The binder covers a mostly helical surface of its target, a HEPN family nuclease from Bacteroidales, where aromatic and aliphatic side chains lie among polar and charged ones. All structures described here are computed, and every statement about binding comes from a prediction rather than a measurement.

Target sequence: MGDFDYKEFIRRTKKALAQYESYIKEHPEEQSYSRTLFINACLGLLMVPHKEMIESLPKDSVKNWGIDEDNIKIEKNKSICKIATHLRNAVAHSRFEYNCREMSVPIEEIIFTDKFNKNCSNNFEATLDYKTFKDFVLNIADFALDH

Starting sequence of the 78-residue minibinder: SLFKELAFAQSVFFGVLYSFIKAISDDDDDDDDFSKLTKKDFKEIKKKEEKKIEEIAGNNPEYKFAAQLVFDMYFGPQ

Predicted starting complex, target first:
């Protein structure tokens, strides 16, 4: 019996992201400090909903939530529900990498992979730019709060 | 401005939170289970955050204060 309220965590995370985004608009010189923070918060938004909530996500194409299907390799079923499940599995097994040109440059892309186990070949691969990933997980967060 | 310290502390907080969940989750279960977290676990997460801040930023009071503000933002009363 736990004390964690994942919907409240989502509400507070969304509020924090909005506050930081408003601050950065007024203080763009501080933008380099914020990208990792936003990505870590978005990973939290992806991971805190219950498995049953994720399984209830729409079966429509990820295109409806801003993901270009051509950026997803190896997986044939490119529904919102299926891709969200793959992204969660990738994060749970630490199978994601950041792509940026230099350490001081904001993270531009996140590369996710998924497989049945460490001895198998990949059964999923996605390259998502920061804005696409953020918008996708914010859609998941909004869906979770509505249900 | 405290923004740099808050942004850093928040990154540490989420890193600690996520690592804590992976450590208490069943190794045979592919799903992380945030619903199992208790108030005792919140206190342990706070201790781990404070320790990580000290390891990275030393005994800097501004970073320690930022870490407390971030913890209260997510786990504190409304």
């Amino acid at each position: 019996m736990g004390d964690f309220d994942y919907k409240e965590f989502i509400r507070r995370t969304k509020k924090a992201l909005a506050q930081y985004e408003s601050y950065i608009k007024e203080h763009p010189e501080e933008q380099s400090y914020s990208r990792t923070l936003f990505i870590n918060a978005c990973l939290g938004l992806l991971m805190v909903p219950h498995k049953e909530m994720i399984e209830s996500l729409p079966k429509d194409s990820v295109k409806n939530w801003g993901i270009d299907e051509d950026n997803i390799k190896i997986e044939k079923n490119k529904s919102i529900c299926k891709i969200a499940t793959h992204l969660r599995n990738a994060v749970a097994h630490s199978r994601f990498e950041y792509n940026c040109r230099e350490m001081s440059v904001p993270i531009e892309e996140i590369i996710f992979t998924d497989k049945f186990n460490k001895n198998c070949s990949n059964n999923f691969e996605a390259t998502l730019d920061y804005k696409t990933f953020k918008d996708f997980v914010l859609n998941i967060a909004d869906f979770a709060l509505d249900h | 401005s405290l923004f740099k310290e808050l942004a850093f502390a928040q990154s540490v907080f989420f890193g600690v939170l996520y690592s804590f969940i992976k450590a208490i989750s069943d190794d045979d279960d592919d799903d992380d289970d945030f619903s199992k977290l208790t108030k005792k676990d919140f206190k342990e997460i706070k201790k781990k955050e404070e320790k990580k801040i000290e390891e990275i930023a030393g005994n800097n009071p501004e970073y320690k204060f930022a870490a407390q503000l971030v913890f209260d933002m997510y786990f504190g009363p409304q």

Each variant is compared with the parent sequence, meaning the best design up to that point.

According to the structural model, a binder with tyrosine in place of Phe3 and Phe75 and isoleucine in place of Asp31 binds much more weakly. The phenylalanines originally meet target aromatics, including Tyr20 and Phe9 respectively, and Asp31 forms a salt bridge with target Arg88. Burying hydroxyls or removing the charge could each be costly, but the variant has no reliable placement to inspect.

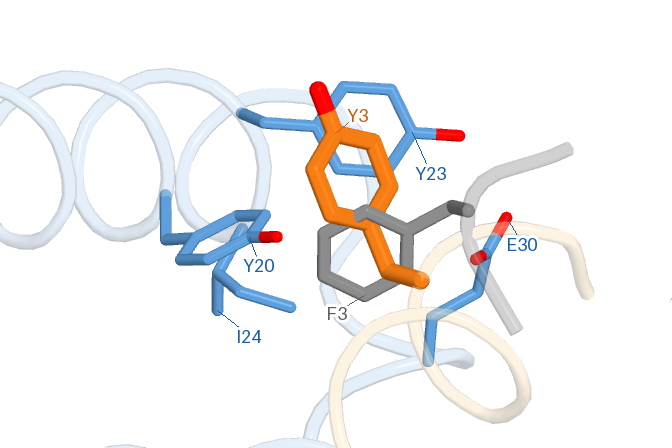
Tyrosine (orange) in place of Phe3 (gray), overlaid on the earlier pose, with target Tyr20, Tyr23, Ile24 and Glu30 (blue). Throughout, dashed lines are the polar contacts of just the one model drawn; only those that persist from model to model count as bonds in the text.

Introducing methionine in place of Phe3, asparagine in place of Ser11 and glutamine in place of Met73 increases predicted affinity. Flexible Met3 keeps the ring's partners, reaches target Tyr33 and Leu37, and hydrogen-bonds through its backbone to target Glu30. Gln73 takes over from binder Gln10 in bonding to target Tyr20, while Asn11 only grazes target Asn40. All three edits carry forward, their individual effects unresolved.

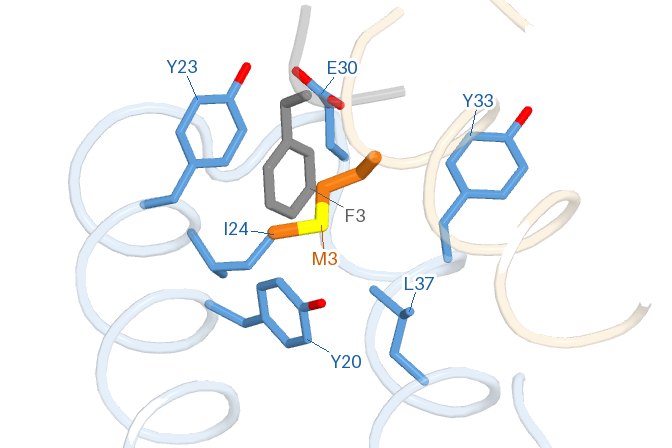
Methionine in place of Phe3, with target Tyr20, Tyr23, Ile24, Glu30, Tyr33 and Leu37.

The predicted consequence of arginine in place of Lys4, phenylalanine in place of Tyr18 and glutamate in place of Tyr74 is greatly weakened binding. No dependable complex emerges. Phenylalanine lacks the hydroxyl that bonds to the target's Gly44 backbone, and glutamate would put a charge against target Phe9; either may contribute.

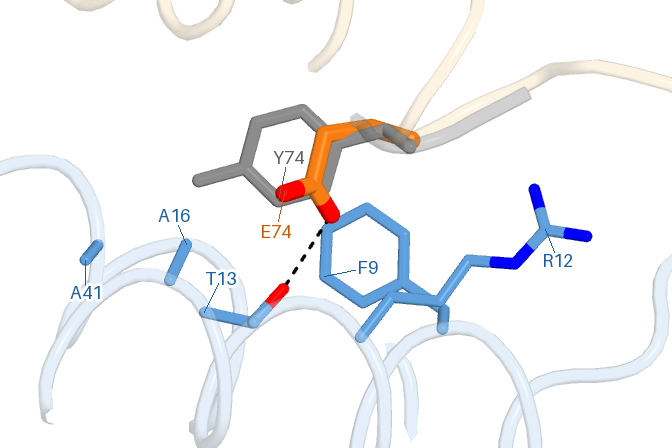
Glutamate in place of Tyr74, with target Phe9, Arg12 and Thr13.

With valine in place of Tyr74, modelled affinity falls sharply. The tyrosine lies against target Phe9 and Thr13, and without it the binder's placement becomes uncertain. A short, branched side chain probably cannot cover this patch as a ring does.

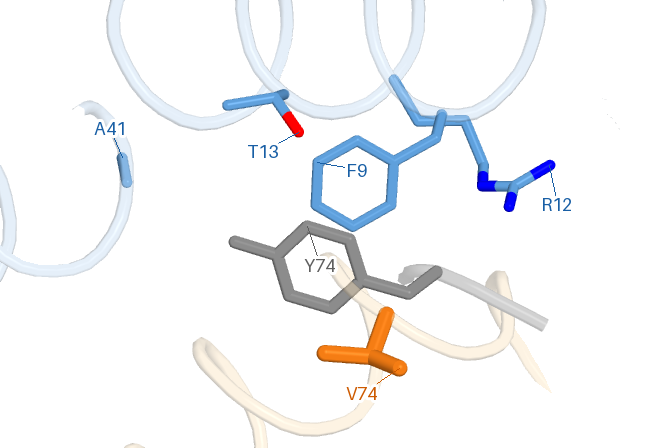
Valine in place of Tyr74, with target Phe9, Arg12 and Thr13.

With phenylalanine in place of Met3 and threonine in place of Ser35, the binder is predicted to rank far below the parent sequence. Met3 has extensive contacts and Ser35 only marginal ones, but the variant cannot be docked reliably. Since the starting design accommodates Phe3, the contacts leave the cause unclear.

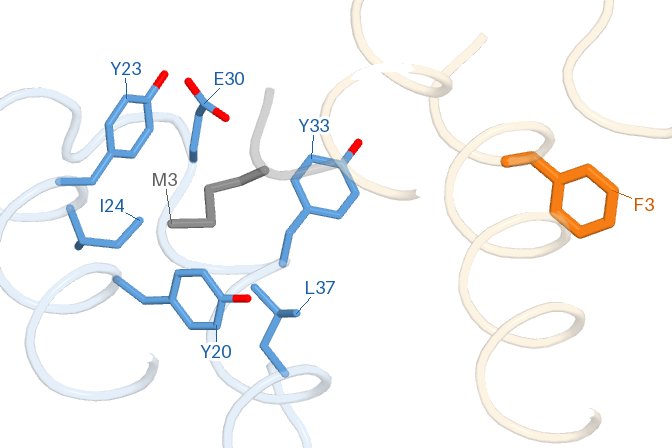
Phenylalanine in place of Met3, overlaid on the earlier pose, with target Tyr23, Glu30 and Tyr33.

The modelled complex bearing serine in place of Gln10 is likely tighter than that of the parent sequence. Both side chains touch target Leu37. Glutamine has already lost its bond to target Tyr20, so a smaller residue may simply fit more easily. Ser10 is retained.

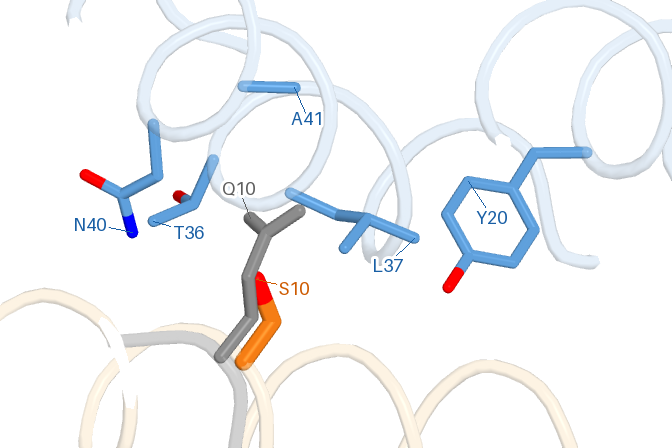
Serine in place of Gln10, with target Tyr20, Leu37 and Asn40.

According to the structural model, glutamate in place of both Lys4 and Phe65, with histidine in place of Tyr74, decreases binding. Glu4 still meets target Tyr33, His74 still meets target Phe9 and Thr13, and position 65 makes no lasting target contact. Binder Leu17 and Phe42 lose contact with target Phe9 and Asp3, respectively, suggesting an indirect effect on packing.

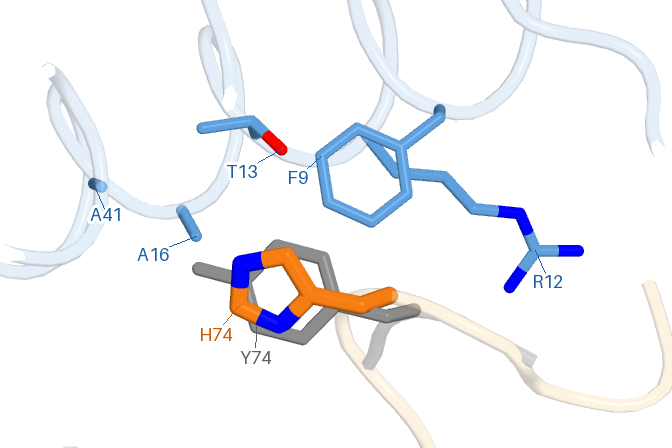
Histidine in place of Tyr74, with target Phe9, Arg12 and Thr13.

Introducing glutamate alone in place of Lys4 greatly decreases predicted affinity. Lysine rests on target Tyr33, and its long, cationic side chain may suit that ring better. However, Glu4 keeps this contact in the preceding variant, so the failure to dock reliably here is not fully explained.

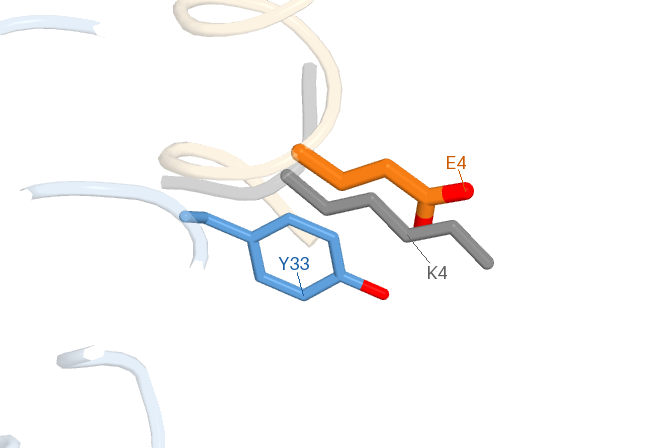
Glutamate in place of Lys4, with target Tyr33.

The computed consequence of tryptophan in place of Met3 is much weaker binding. Methionine fits among target Tyr23, Ile24, Glu30, Tyr33 and Ser34, whereas the variant finds no convincing position. The rigid indole is probably too bulky for this site.

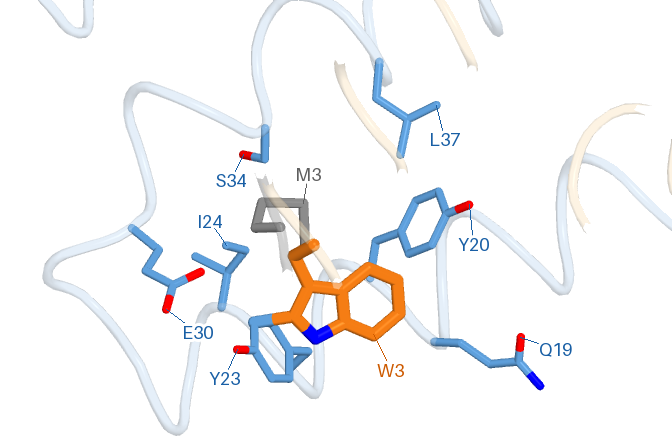
Tryptophan in place of Met3, with target Tyr20, Tyr23, Ile24 and Glu30.

With leucine in place of Phe14, tyrosine in place of Phe34 and isoleucine in place of Leu37, expected affinity falls steeply. In the parent sequence, Phe14 covers target Asn40 and Ala41, Phe34 meets target Phe4, Met47 and Val48, and Leu37 pairs with the target backbone. The variant's arrangement is uncertain, and any of these contacts could be disturbed.

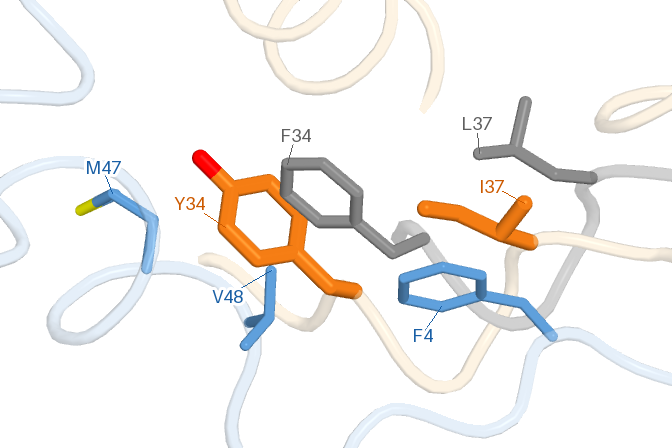
Tyrosine in place of Phe34 and isoleucine in place of Leu37, with target Phe4, Met47 and Val48.

With glutamate in place of Ser25, the binder is predicted to rank far below the parent sequence. Ser25, in the first helix, has no persistent target partner, so direct contacts do not explain why the complex becomes poorly defined.

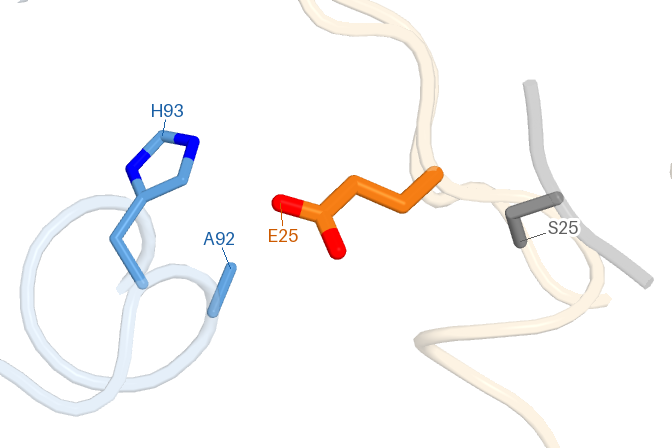
Glutamate in place of Ser25, with target Ala92 and His93.

The modelled complex bearing asparagine in place of Ser35, phenylalanine in place of Thr38 and aspartate in place of Pro77 is likely much looser. These loop positions originally just brush the target. Asn35 now meets target His50 and Phe38 meets target Phe4, but the binder shifts, and its first helix trades contacts at target Phe9 and Ala41 for others at Val91 and Ala92. New contacts apparently need not compensate for displaced ones.

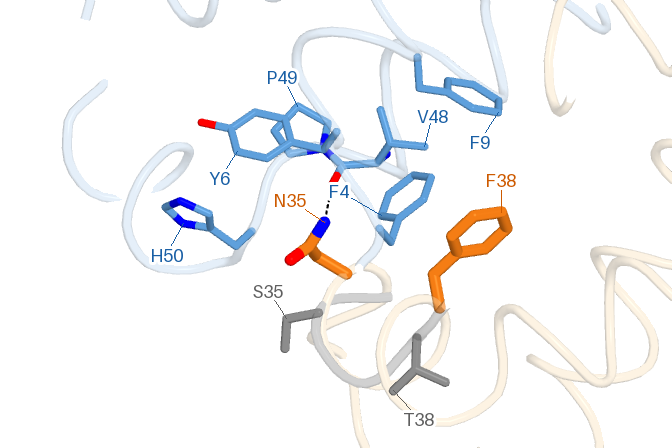
Asparagine in place of Ser35 and phenylalanine in place of Thr38, with the old binder overlaid on the new pose near target Phe4 and His50.

According to the structural model, leucine in place of Lys22 and arginine in place of Phe42 strongly decrease binding. Leucine cannot reproduce the lysine's hydrogen bond to the target's Ala92 backbone, and arginine brings charge where a ring meets target Phe4. Either could account for the absence of a credible complex.

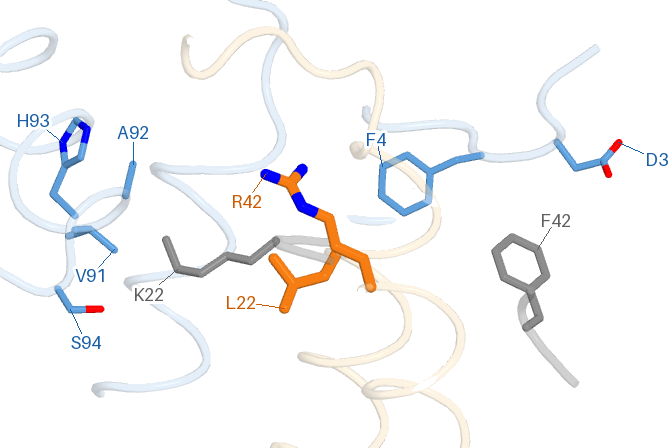
Arginine in place of Phe42 and leucine in place of Lys22, overlaid on the earlier pose, with target Asp3, Phe4 and Ala92.

Introducing serine in place of Ala7 and glutamate in place of Phe20 increases predicted affinity. Alanine scarcely reaches target Tyr33, whereas the serine hydroxyl bonds to its backbone. Position 20 has no stable target contact before or after. Elsewhere, Gln73 gains a bond to target Gln19 and loop contacts rearrange. The new bonds plausibly help, although neither edit is tested alone, and both carry forward.

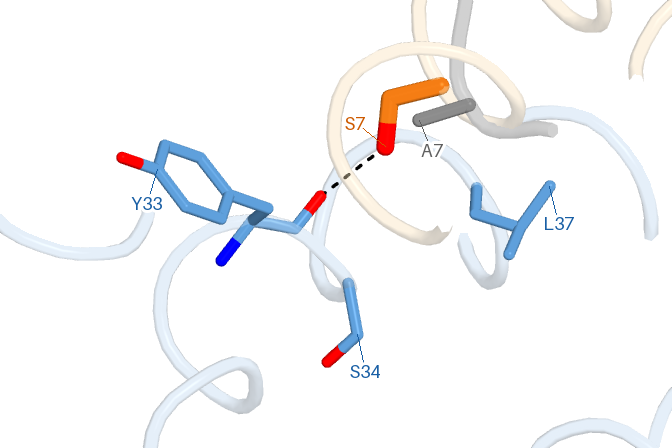
Serine in place of Ala7, with target Tyr33, Ser34 and Leu37.

The predicted consequence of restoring phenylalanine in place of Met3, glutamine in place of Ser10 and serine in place of Asn11 is greatly weakened binding. Phe3 packs broadly but lacks the backbone bond to target Glu30. Position 10 switches its hydrogen bond from target Asn40 to the target's Leu37 backbone, while position 11 keeps its bond to Asn40. The bulkier residues at 3 and 10 may seat the helix less well.

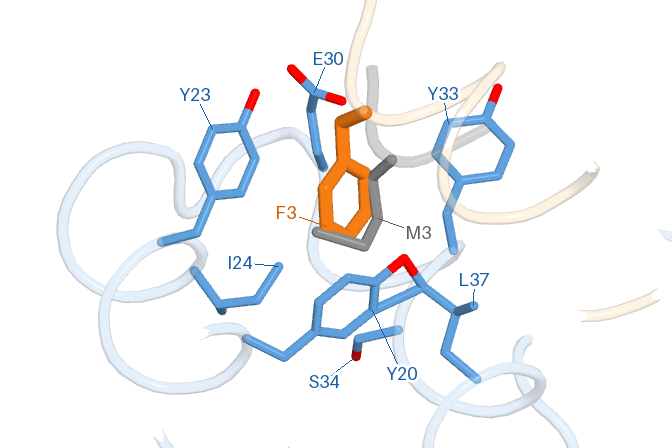
Phenylalanine in place of Met3, with target Tyr20, Tyr23, Glu30 and Tyr33.

With alanine in place of Ser7 and isoleucine in place of Gln73, computed affinity falls sharply. The side-chain hydrogen bonds from these positions to target Tyr33, Gln19 and Tyr20 disappear. Added hydrophobic contact at target Phe9 and Tyr20 does not appear to offset their loss.

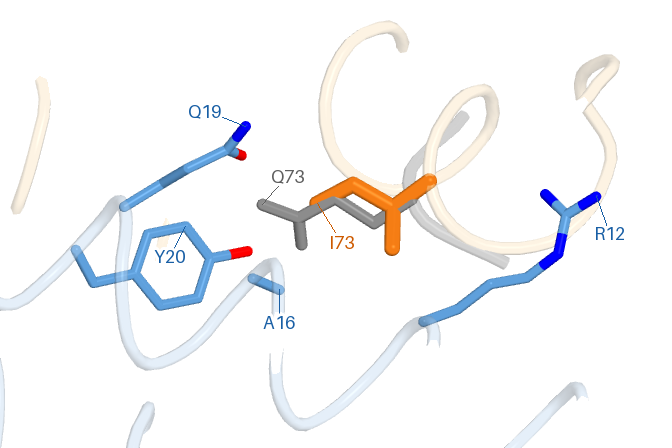
Isoleucine in place of Gln73, with target Arg12, Ala16, Gln19 and Tyr20.

With isoleucine in place of Tyr18 and histidine in place of Tyr74, the binder is predicted to rank above the parent sequence. Ile18 gives up hydrogen bonds to the target backbone but keeps contact with target Leu43, Gly44 and Met47 and adds Val91, a nonpolar setting suited to an aliphatic residue. His74 preserves ring packing against target Phe9 and the bond to Thr13, and its backbone bonds to target Arg12. Both edits are kept, and neither can be credited separately.

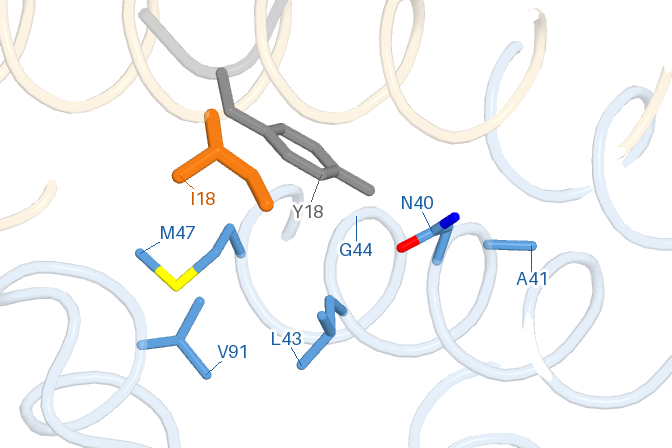
Isoleucine in place of Tyr18, with target Leu43, Gly44, Met47 and Val91.

This variant is the best overall and is predicted to bind far better than the starting design. It carries Met3, Ser7, Ser10, Asn11, Ile18, Glu20, Gln73 and His74.

Final sequence: SLMKELSFASNVFFGVLISEIKAISDDDDDDDDFSKLTKKDFKEIKKKEEKKIEEIAGNNPEYKFAAQLVFDQHFGPQ

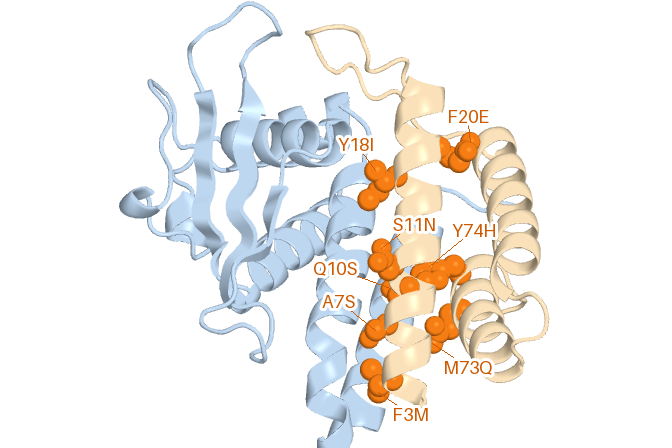
The final complex, with the target pale blue, the binder pale orange and side chains that differ from the start as orange spheres.

The predictions favor a first helix that combines nonpolar packing with small polar side chains. It places flexible methionine at position 3 among target Tyr23, Ile24 and Tyr33, lysine at 4 and serine at 7 against Tyr33, and serine at 10 and asparagine at 11 near target Leu37 and Asn40. Binder Phe14, Leu17 and Ile18 cover the surface from target Phe9 to Met47, and Lys22 bonds to the target's Ala92 backbone. Beyond that helix, the favored design keeps Phe42 against target Phe4, a hydrogen-bonding glutamine at 73 facing target Gln19 and Tyr20, and a ring at 74 over target Phe9 and Thr13.

Single edits argue against tryptophan at 3, glutamate at 4 or 25, and valine at 74. Less directly, the combined edits caution against replacing interface rings with charged residues, removing the hydrogen bonds at 7 and 73, and adding loop contacts that shift the binder.